The target was a peptidase C39-like domain-containing protein with this sequence: MKPIVLNSRLNKQQLWSGCLLASIAHAIMVAHYPEFSYEHSWDGDNYSVVDDSGGRGTITFKENYCVGAFRSEQDTRPDMPTALDFFAGAPREVVELAKTETLEYLLDQREDGTISPSITTAFWGDHETMTSVDHIVGLVQYGGYLLDRQLMEPETAIESWRDYYDMTAEQVNLLKSIYERKISNPHGSIVLSRGELEVIGAESPEGWRESRTSFEEMGIDWEDDSLGK

The starting binder was an 80-residue minibinder: DDDEDDEEEDELIKELEEALDNLDPDNEEDFEEVYDLAKKLKKANNDDDDDDDDDDVPPFFYQILFFYDRDIFEIYLKLR

Computed backbone of the complex, before any changes:
Amino acid sequence: MKPIVLNSRLNKQQLWSGCLLASIAHAIMVAHYPEFSYEHSWDGDNYSVVDDSGGRGTITFKENYCVGAFRSEQDTRPDMPTALDFFAGAPREVVELAKTETLEYLLDQREDGTISPSITTAFWGDHETMTSVDHIVGLVQYGGYLLDRQLMEPETAIESWRDYYDMTAEQVNLLKSIYERKISNPHGSIVLSRGELEVIGAESPEGWRESRTSFEEMGIDWEDDSLGK
Amino acid sequence: DDDEDDEEEDELIKELEEALDNLDPDNEEDFEEVYDLAKKLKKANNDDDDDDDDDDVPPFFYQILFFYDRDIFEIYLKLR
Repeated sequence: MKPIVLNSRLNKQQLWSGCLLASIAHAIMVAHYPEFSYEHSWDGDNYSVVDDSGGRGTITFKENYCVGAFRSEQDTRPDMPTALDFFAGAPREVVELAKTETLEYLLDQREDGTISPSITTAFWGDHETMTSVDHIVGLVQYGGYLLDRQLMEPETAIESWRDYYDMTAEQVNLLKSIYERKISNPHGSIVLSRGELEVIGAESPEGWRESRTSFEEMGIDWEDDSLGK
Repeated sequence: DDDEDDEEEDELIKELEEALDNLDPDNEEDFEEVYDLAKKLKKANNDDDDDDDDDDVPPFFYQILFFYDRDIFEIYLKLR
């Protein structure tokens, strides 16, 4: 397989910020829909998305690179390459991130009982470009479709999340506020105030727990230490 | 015994990728070509004869545009 610099304007920072925006919307609204807590998650630098058909993807974000891989349940390839074949010609740092982080979230048990990564497509990127062994169409078909609102301009994405979750104007304003704070200072501490927790407004202990967990995955704490525990 | 449907799908994928690579955002006909090829590709994957292509094609077409250039999606909306 041979890598292609994608004819794409997408870069690592844009992708990271779109995944972050999606994750903040998720963290607010899983308070009301805790059954959907599986759809978005973070584990350190690793963002994971799961759809209702069992398709999944993970993107690892590091200072110099991002690495993404998907397993589609909708479209399989006729001749499935091994997971590392999708990173042919990639920089050594990218291959290492794939091996030690990204692909660890995409393990599956083979028919012979062995456990190994199983993916349908992959990509990596830096501050300027995205690269894949698949062209954009194939990338989207074989798993990139799992990214949707994450790829939109922020204002368009916010409107789409509002419609998807049926968010109130106050919840949309909270989404914007948290997002702006996070992108302005990605390593900074964020602690949600009591007033902000009132905007989240979960209706059950489970809703509070799932919301708090989702925020904590992004390094966002709560002023009320007892709520959502 | 190779499956001709698999080879036709691969040809459609390549045609769609080429159309996307040649897309001029000032030329509405280029958007129509990408849309029509996306439609053909989804129809080739679906044996259903129903004329519901608008429901199946727009998400795939939009997702391709978002990966290509999210500003191009905004331009496309203004052309409609």

The site centered on the target's helical stretch from Ile136 to Tyr145, flanked by a loop at Asn7 to Leu10 and the segment from Leu151 to Thr156. The binder laid helix 1 against target His135, Ile136 and Val137, brought helix 3 across target Val140 and Leu151, and approached target Glu153 with helix 4. All structures here were modeled, and the effects on binding are estimates that no experiment has tested.

The first design made the change Asn45→His in binder helix 2, where the asparagine only grazed target Asp75 and Gln141. Predicted binding was essentially unchanged. The histidine hydrogen-bonded to both residues and rested against Gln141, but polar groups must give up water to pair with each other, which may have canceled the gain. The starting sequence remained the working design.

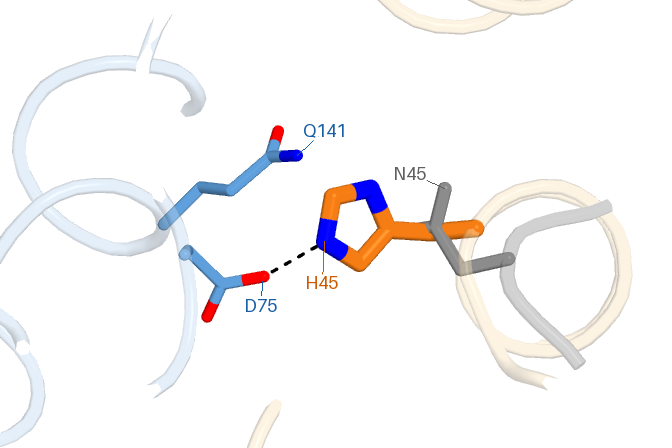
Binder Asn45→His beside target Asp75 and Gln141, with the old side chain in gray, the new one in orange and target residues in blue. These views use one predicted model apiece and draw its polar contacts as dashes; the description keeps to bonds found in a majority of the models.

In binder helix 3, Ile64→Met replaced a branched side chain that sat against target Val140. This was predicted to weaken binding greatly, and Ile64 stayed. No reliable model of the complex emerged, so there were no new contacts to inspect. One possibility is that flexible methionine could not reproduce the compact fit of isoleucine.

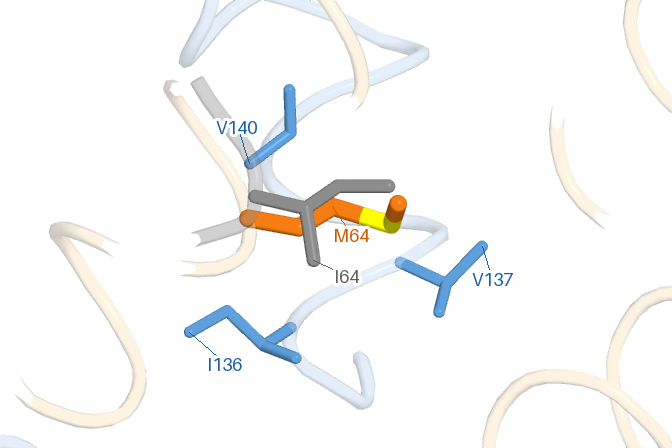
Binder Ile64→Met with target Ile136, Val137 and Val140.

Tyr68→Leu altered the end of the same helix, where the tyrosine lay against target Asn7 and Ile136 and shared a backbone-to-backbone hydrogen bond with target Arg9. Predicted binding fell sharply, and the change was dropped. The binder again could not be placed with confidence, leaving only the inference that leucine was a poor substitute for the broad aromatic ring.

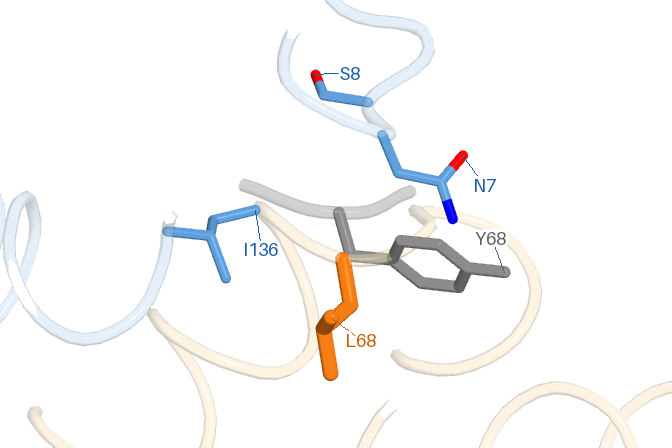
Binder Tyr68→Leu with target Asn7, Ser8 and Ile136.

Next, Arg70→Asp reversed a charge in binder helix 4. The arginine touched target Gln14, Met152 and Glu153, hydrogen-bonding to the Met152 backbone and forming a salt bridge with Glu153. The reversal was predicted to weaken binding and was not kept. Aspartate made a hydrogen bond to Gln14 but lost Met152, and both it and binder Glu74 lay close to the negative Glu153. Shorter reach and charge repulsion probably both contributed.

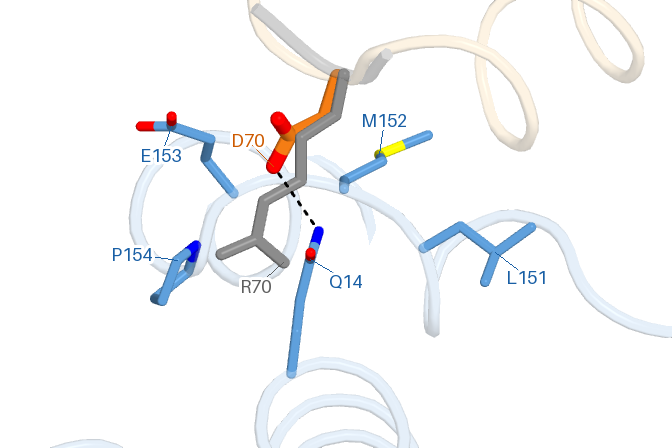
Binder Arg70→Asp with target Gln14, Met152 and Glu153.

In binder helix 1, Glu9→Tyr exchanged a residue that hydrogen-bonded to target Gln141. The modeled effect on binding was negligible, so Glu9 remained. Tyrosine bonded to the same partner, and binder Asp21 gained a hydrogen bond to target His135. Either side chain apparently satisfied Gln141, with no evident benefit from the ring.

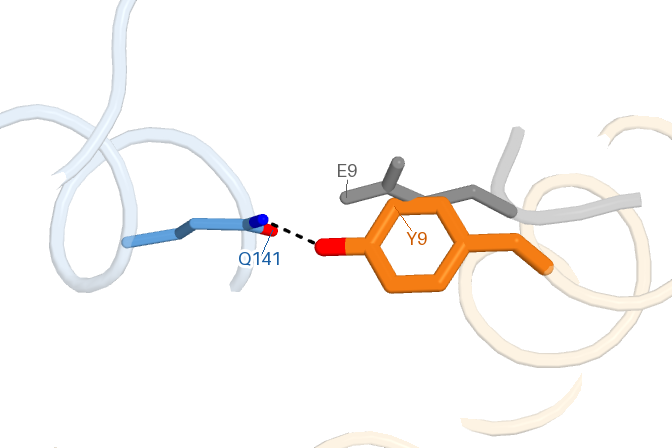
Binder Glu9→Tyr with target Gln141.

Gln63→Met changed a residue in binder helix 3 that leaned on target Tyr145 and hydrogen-bonded to its backbone. The design was predicted to bind far more weakly and was set aside. Methionine touched target Val140, Tyr145, Leu147 and Asp148, but the hydrogen bond was gone and the binder shifted. New contacts formed with target Pro78, Gln141 and Tyr142, while binder Asp21, Phe66 and Phe67 lost their respective links to target Asn7, Met152 and Ser8. The glutamine's hydrogen bond may have held the binder in register in a way that extra packing could not.

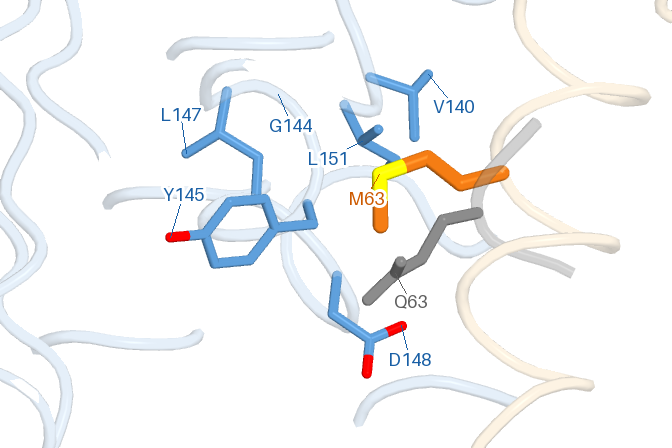
Binder Gln63→Met with target Val140, Tyr145, Leu147 and Asp148.

The following design carried Glu74→Arg in binder helix 4, where the glutamate hydrogen-bonded to target Thr156. Computed binding stayed about level, and the change was not adopted. Arg74 gave up Thr156 for a salt bridge with target Glu153, while binder Arg70 lost its own bridge to that residue. The charge pair seems simply to have passed from one arginine to another.

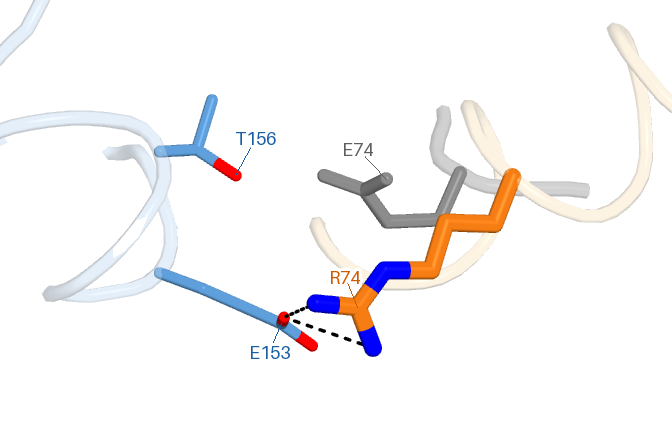
Binder Glu74→Arg with target Glu153 and Thr156.

Glu17→Gln swapped an acid for an amide in binder helix 1, at a position resting on target His135 and Val137. This was predicted to strengthen binding, and it became part of the working design. Glutamine kept those contacts and added hydrogen bonds to the backbone of target Ile136 and Val137, while binder Asp6 came against target Pro78. An amide can both donate and accept hydrogen bonds and is cheaper to remove from water than a carboxylate, which likely suited this close approach to the backbone.

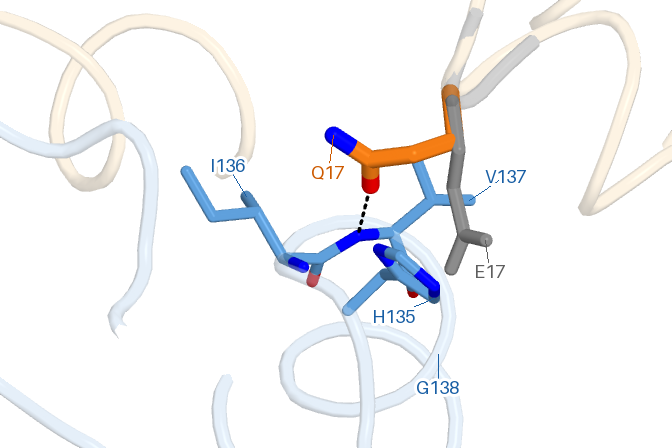
Binder Glu17→Gln with target His135, Ile136 and Val137.

With Gln17 in place, Leu16→Ala shortened the neighboring binder residue, which touched target Val137. Predicted binding strengthened, and the working design now carried both changes. Alanine still reached Val137. In binder helix 2, Leu41 settled against target Gln141, and Asn45 formed hydrogen bonds to target Asp75 and Gln141. Removing bulk may have let the binder seat more closely, which would explain why the new contacts appeared away from the change itself.

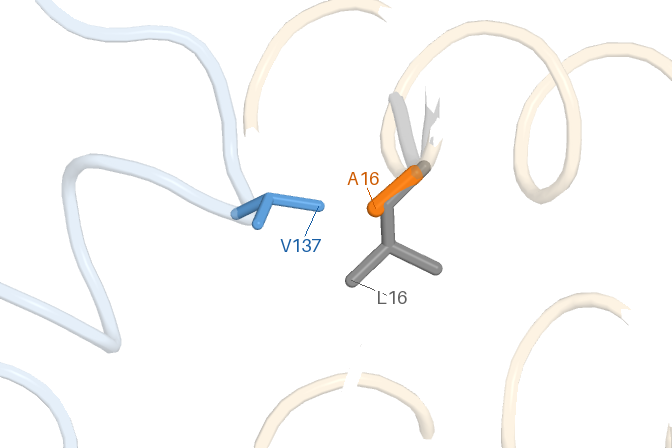
Binder Leu16→Ala with target Val137.

Tyr68→Lys then put a flexible, charged chain in place of the binder ring that spanned target Asn7 and Ile136. The prediction was a large loss of binding, so the tyrosine was retained. Lysine kept the contact with Ile136 but lost Asn7 and the backbone hydrogen bond with target Arg9. Binder Asp21 also let go of Asn7, although binder Arg70 gained a bond to the backbone of target Leu151. Together with the leucine result, this suggested that tyrosine helped hold the end of helix 3 against the target loop.

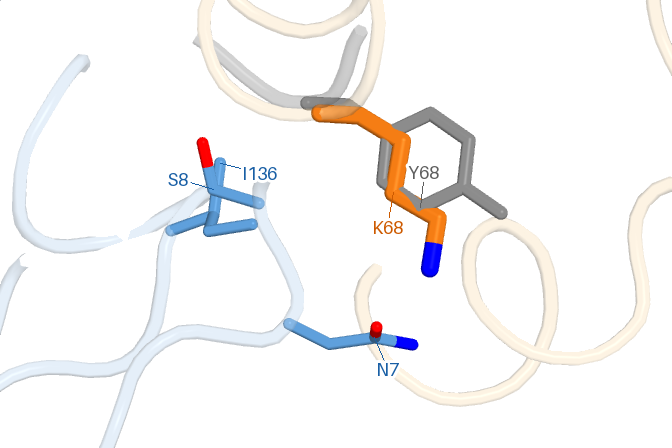
Binder Tyr68→Lys with target Asn7, Ser8 and Ile136.

Arg70→Asp was tried again on the updated binder. Here the arginine still touched target Gln14, Met152 and Glu153 and bonded to the Met152 backbone, though without the salt bridge. This time the change was predicted to weaken binding severely, and it was discarded. Aspartate bonded to Gln14 and touched Glu153 but did not reach Met152, and binder Asp21 and Leu41 parted from target Asn7 and Gln141, respectively. Arginine's value therefore seemed to extend beyond a salt bridge.

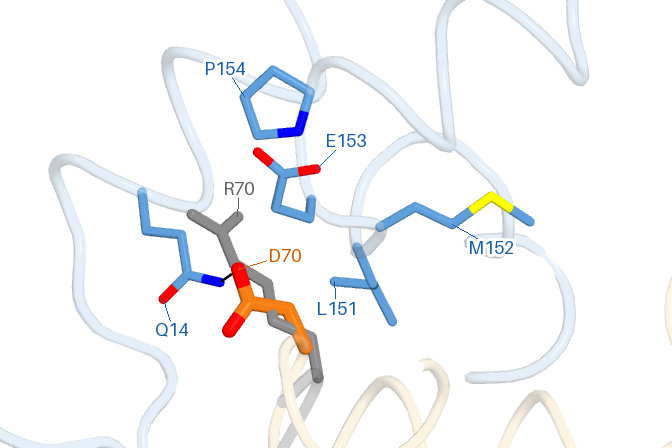
Binder Arg70→Asp in the updated design, with target Gln14, Met152 and Glu153.

Back in binder helix 1, Ile13→Gln placed a polar group where isoleucine contacted target Val137, Gly138 and Tyr142. It made little difference to predicted binding, and Ile13 stayed. Glutamine lay against target His135, Val137 and Gly138 and hydrogen-bonded to target Gln141, as binder Asn45 lost its bond to that residue. Target Asp75 gained packing from Asn45 and a salt bridge from binder Lys42. The gains and losses plausibly balanced.

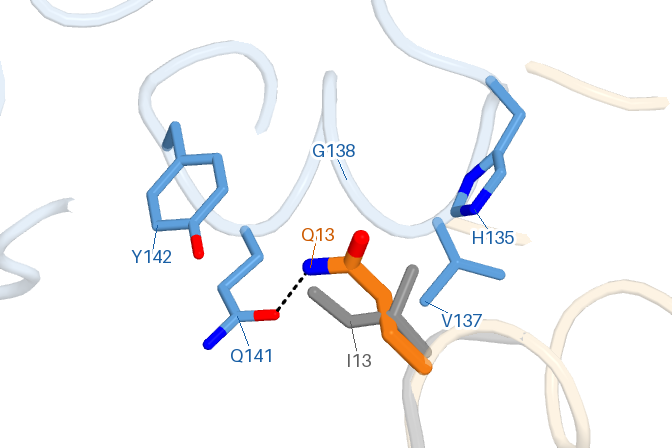
Binder Ile13→Gln with target His135, Val137, Gly138, Gln141 and Tyr142.

Asn45→Tyr revisited binder helix 2, where the asparagine of the working design now hydrogen-bonded to target Asp75 and Gln141. Much weaker binding was predicted, and the asparagine was kept. Tyrosine pressed against target Gln74, Asp75 and Gln141 and bonded to the Gln74 backbone, but the original hydrogen bonds disappeared. Histidine had made those bonds and been tolerated in the starting binder, so tyrosine was perhaps too long to engage the same partners.

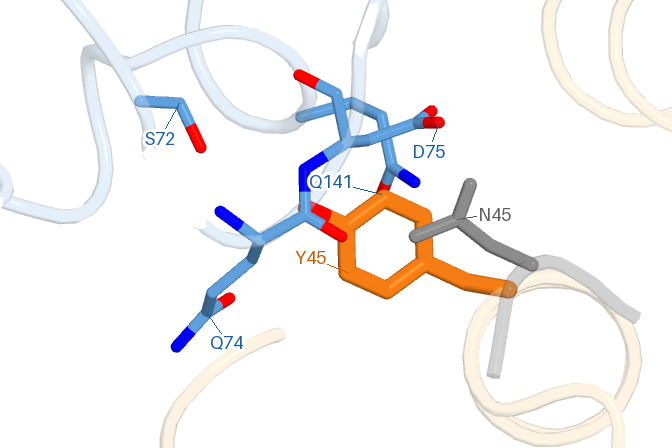
Binder Asn45→Tyr with target Gln74, Asp75 and Gln141.

Asp71→His changed a residue in binder helix 4 that had no consistent contact with the target. It was predicted to weaken binding markedly and was not carried forward. Histidine only brushed target Arg9, while binder Asp21, Leu41 and Phe67 lost their respective contacts with target Asn7, Gln141 and Leu10. The local contacts did not explain so large an effect. Aspartate often stabilizes the first turn of a helix, so a role in the binder's own structure was possible.

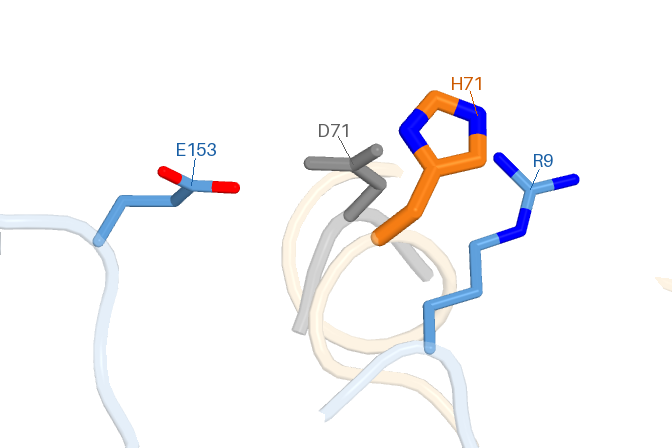
Binder Asp71→His with target Arg9 and Glu153.

Gln63→Arg replaced the binder glutamine that bonded to the backbone of target Tyr145 and now touched both Tyr145 and Asp148. Binding was predicted to remain about the same, leaving the working design as it was. Arginine preserved all of these contacts and added a salt bridge to Asp148, while binder Asn45 lost its bond to target Gln141. The contrast with methionine supported the idea that this position needed a hydrogen-bond donor for the target backbone.

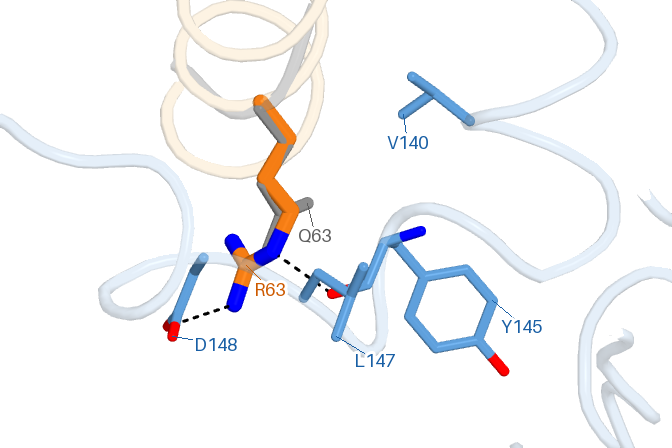
Binder Gln63→Arg with target Tyr145 and Asp148.

Arg70→His put a shorter, ring-shaped side chain where the binder's arginine reached target Gln14, Met152 and Glu153. Predicted binding weakened, and Arg70 was retained. Histidine hydrogen-bonded to Gln14 and Glu153 but lost Met152, and the bonds from binder Asp21 to target Asn7 and from binder Asn45 to target Gln141 also went. As with aspartate, failure to reach Met152 and its backbone was a likely cause.

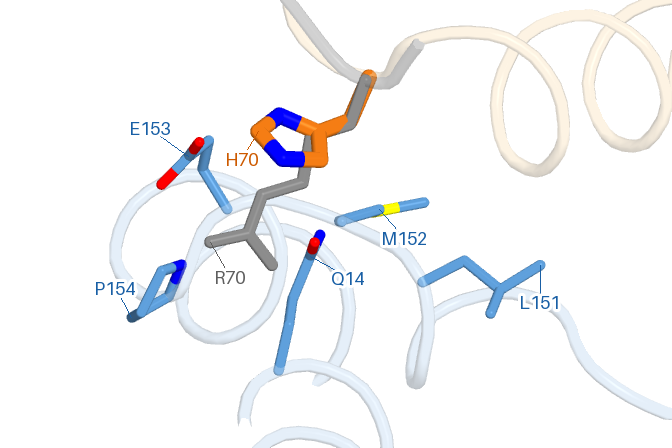
Binder Arg70→His with target Gln14, Met152 and Glu153.

The best design overall combined Glu17→Gln and Leu16→Ala. It had a confidently modeled interface and was predicted to bind more strongly than the starting binder.

Its sequence was: DDDEDDEEEDELIKEAQEALDNLDPDNEEDFEEVYDLAKKLKKANNDDDDDDDDDDVPPFFYQILFFYDRDIFEIYLKLR

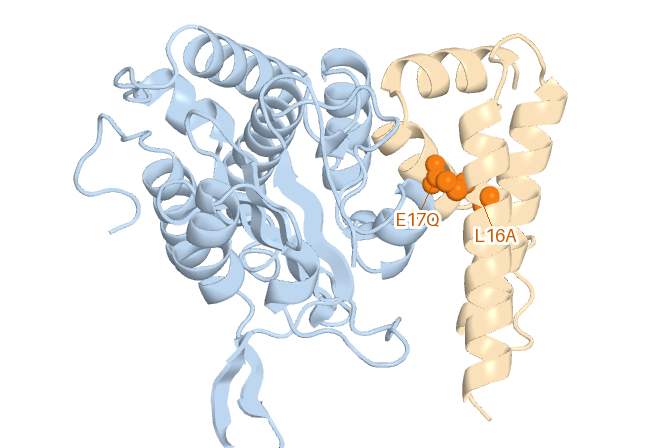
The whole final complex, with the target in pale blue, the binder in pale orange and the side chains of binder Ala16 and Gln17 as orange spheres.

For this target, the predictions favored a hydrophobic center on binder helix 3, with Phe60, Ile64, Phe66, Phe67 and Tyr68 covering the surface around target Ile136, Val140 and Leu151. Branched isoleucine was preferred at 64 and aromatic tyrosine at 68, while the case for the phenylalanines rested on contacts alone. Around that center, they favored binder side chains that hydrogen-bonded to the target's backbone: a neutral amide at 17 for Ile136 and Val137, glutamine or arginine at 63 for Tyr145, and a long arginine at 70 for Met152. They also favored a small residue at binder position 16, a modestly sized polar one at 45, and keeping aspartate at 71.

The changes to avoid, by the same predictions, were methionine at binder position 63 or 64, leucine or lysine at 68, aspartate or histidine at 70, tyrosine at 45 and histidine at 71. New salt bridges and side-chain hydrogen bonds brought no clear predicted gain when they came at the cost of existing ones.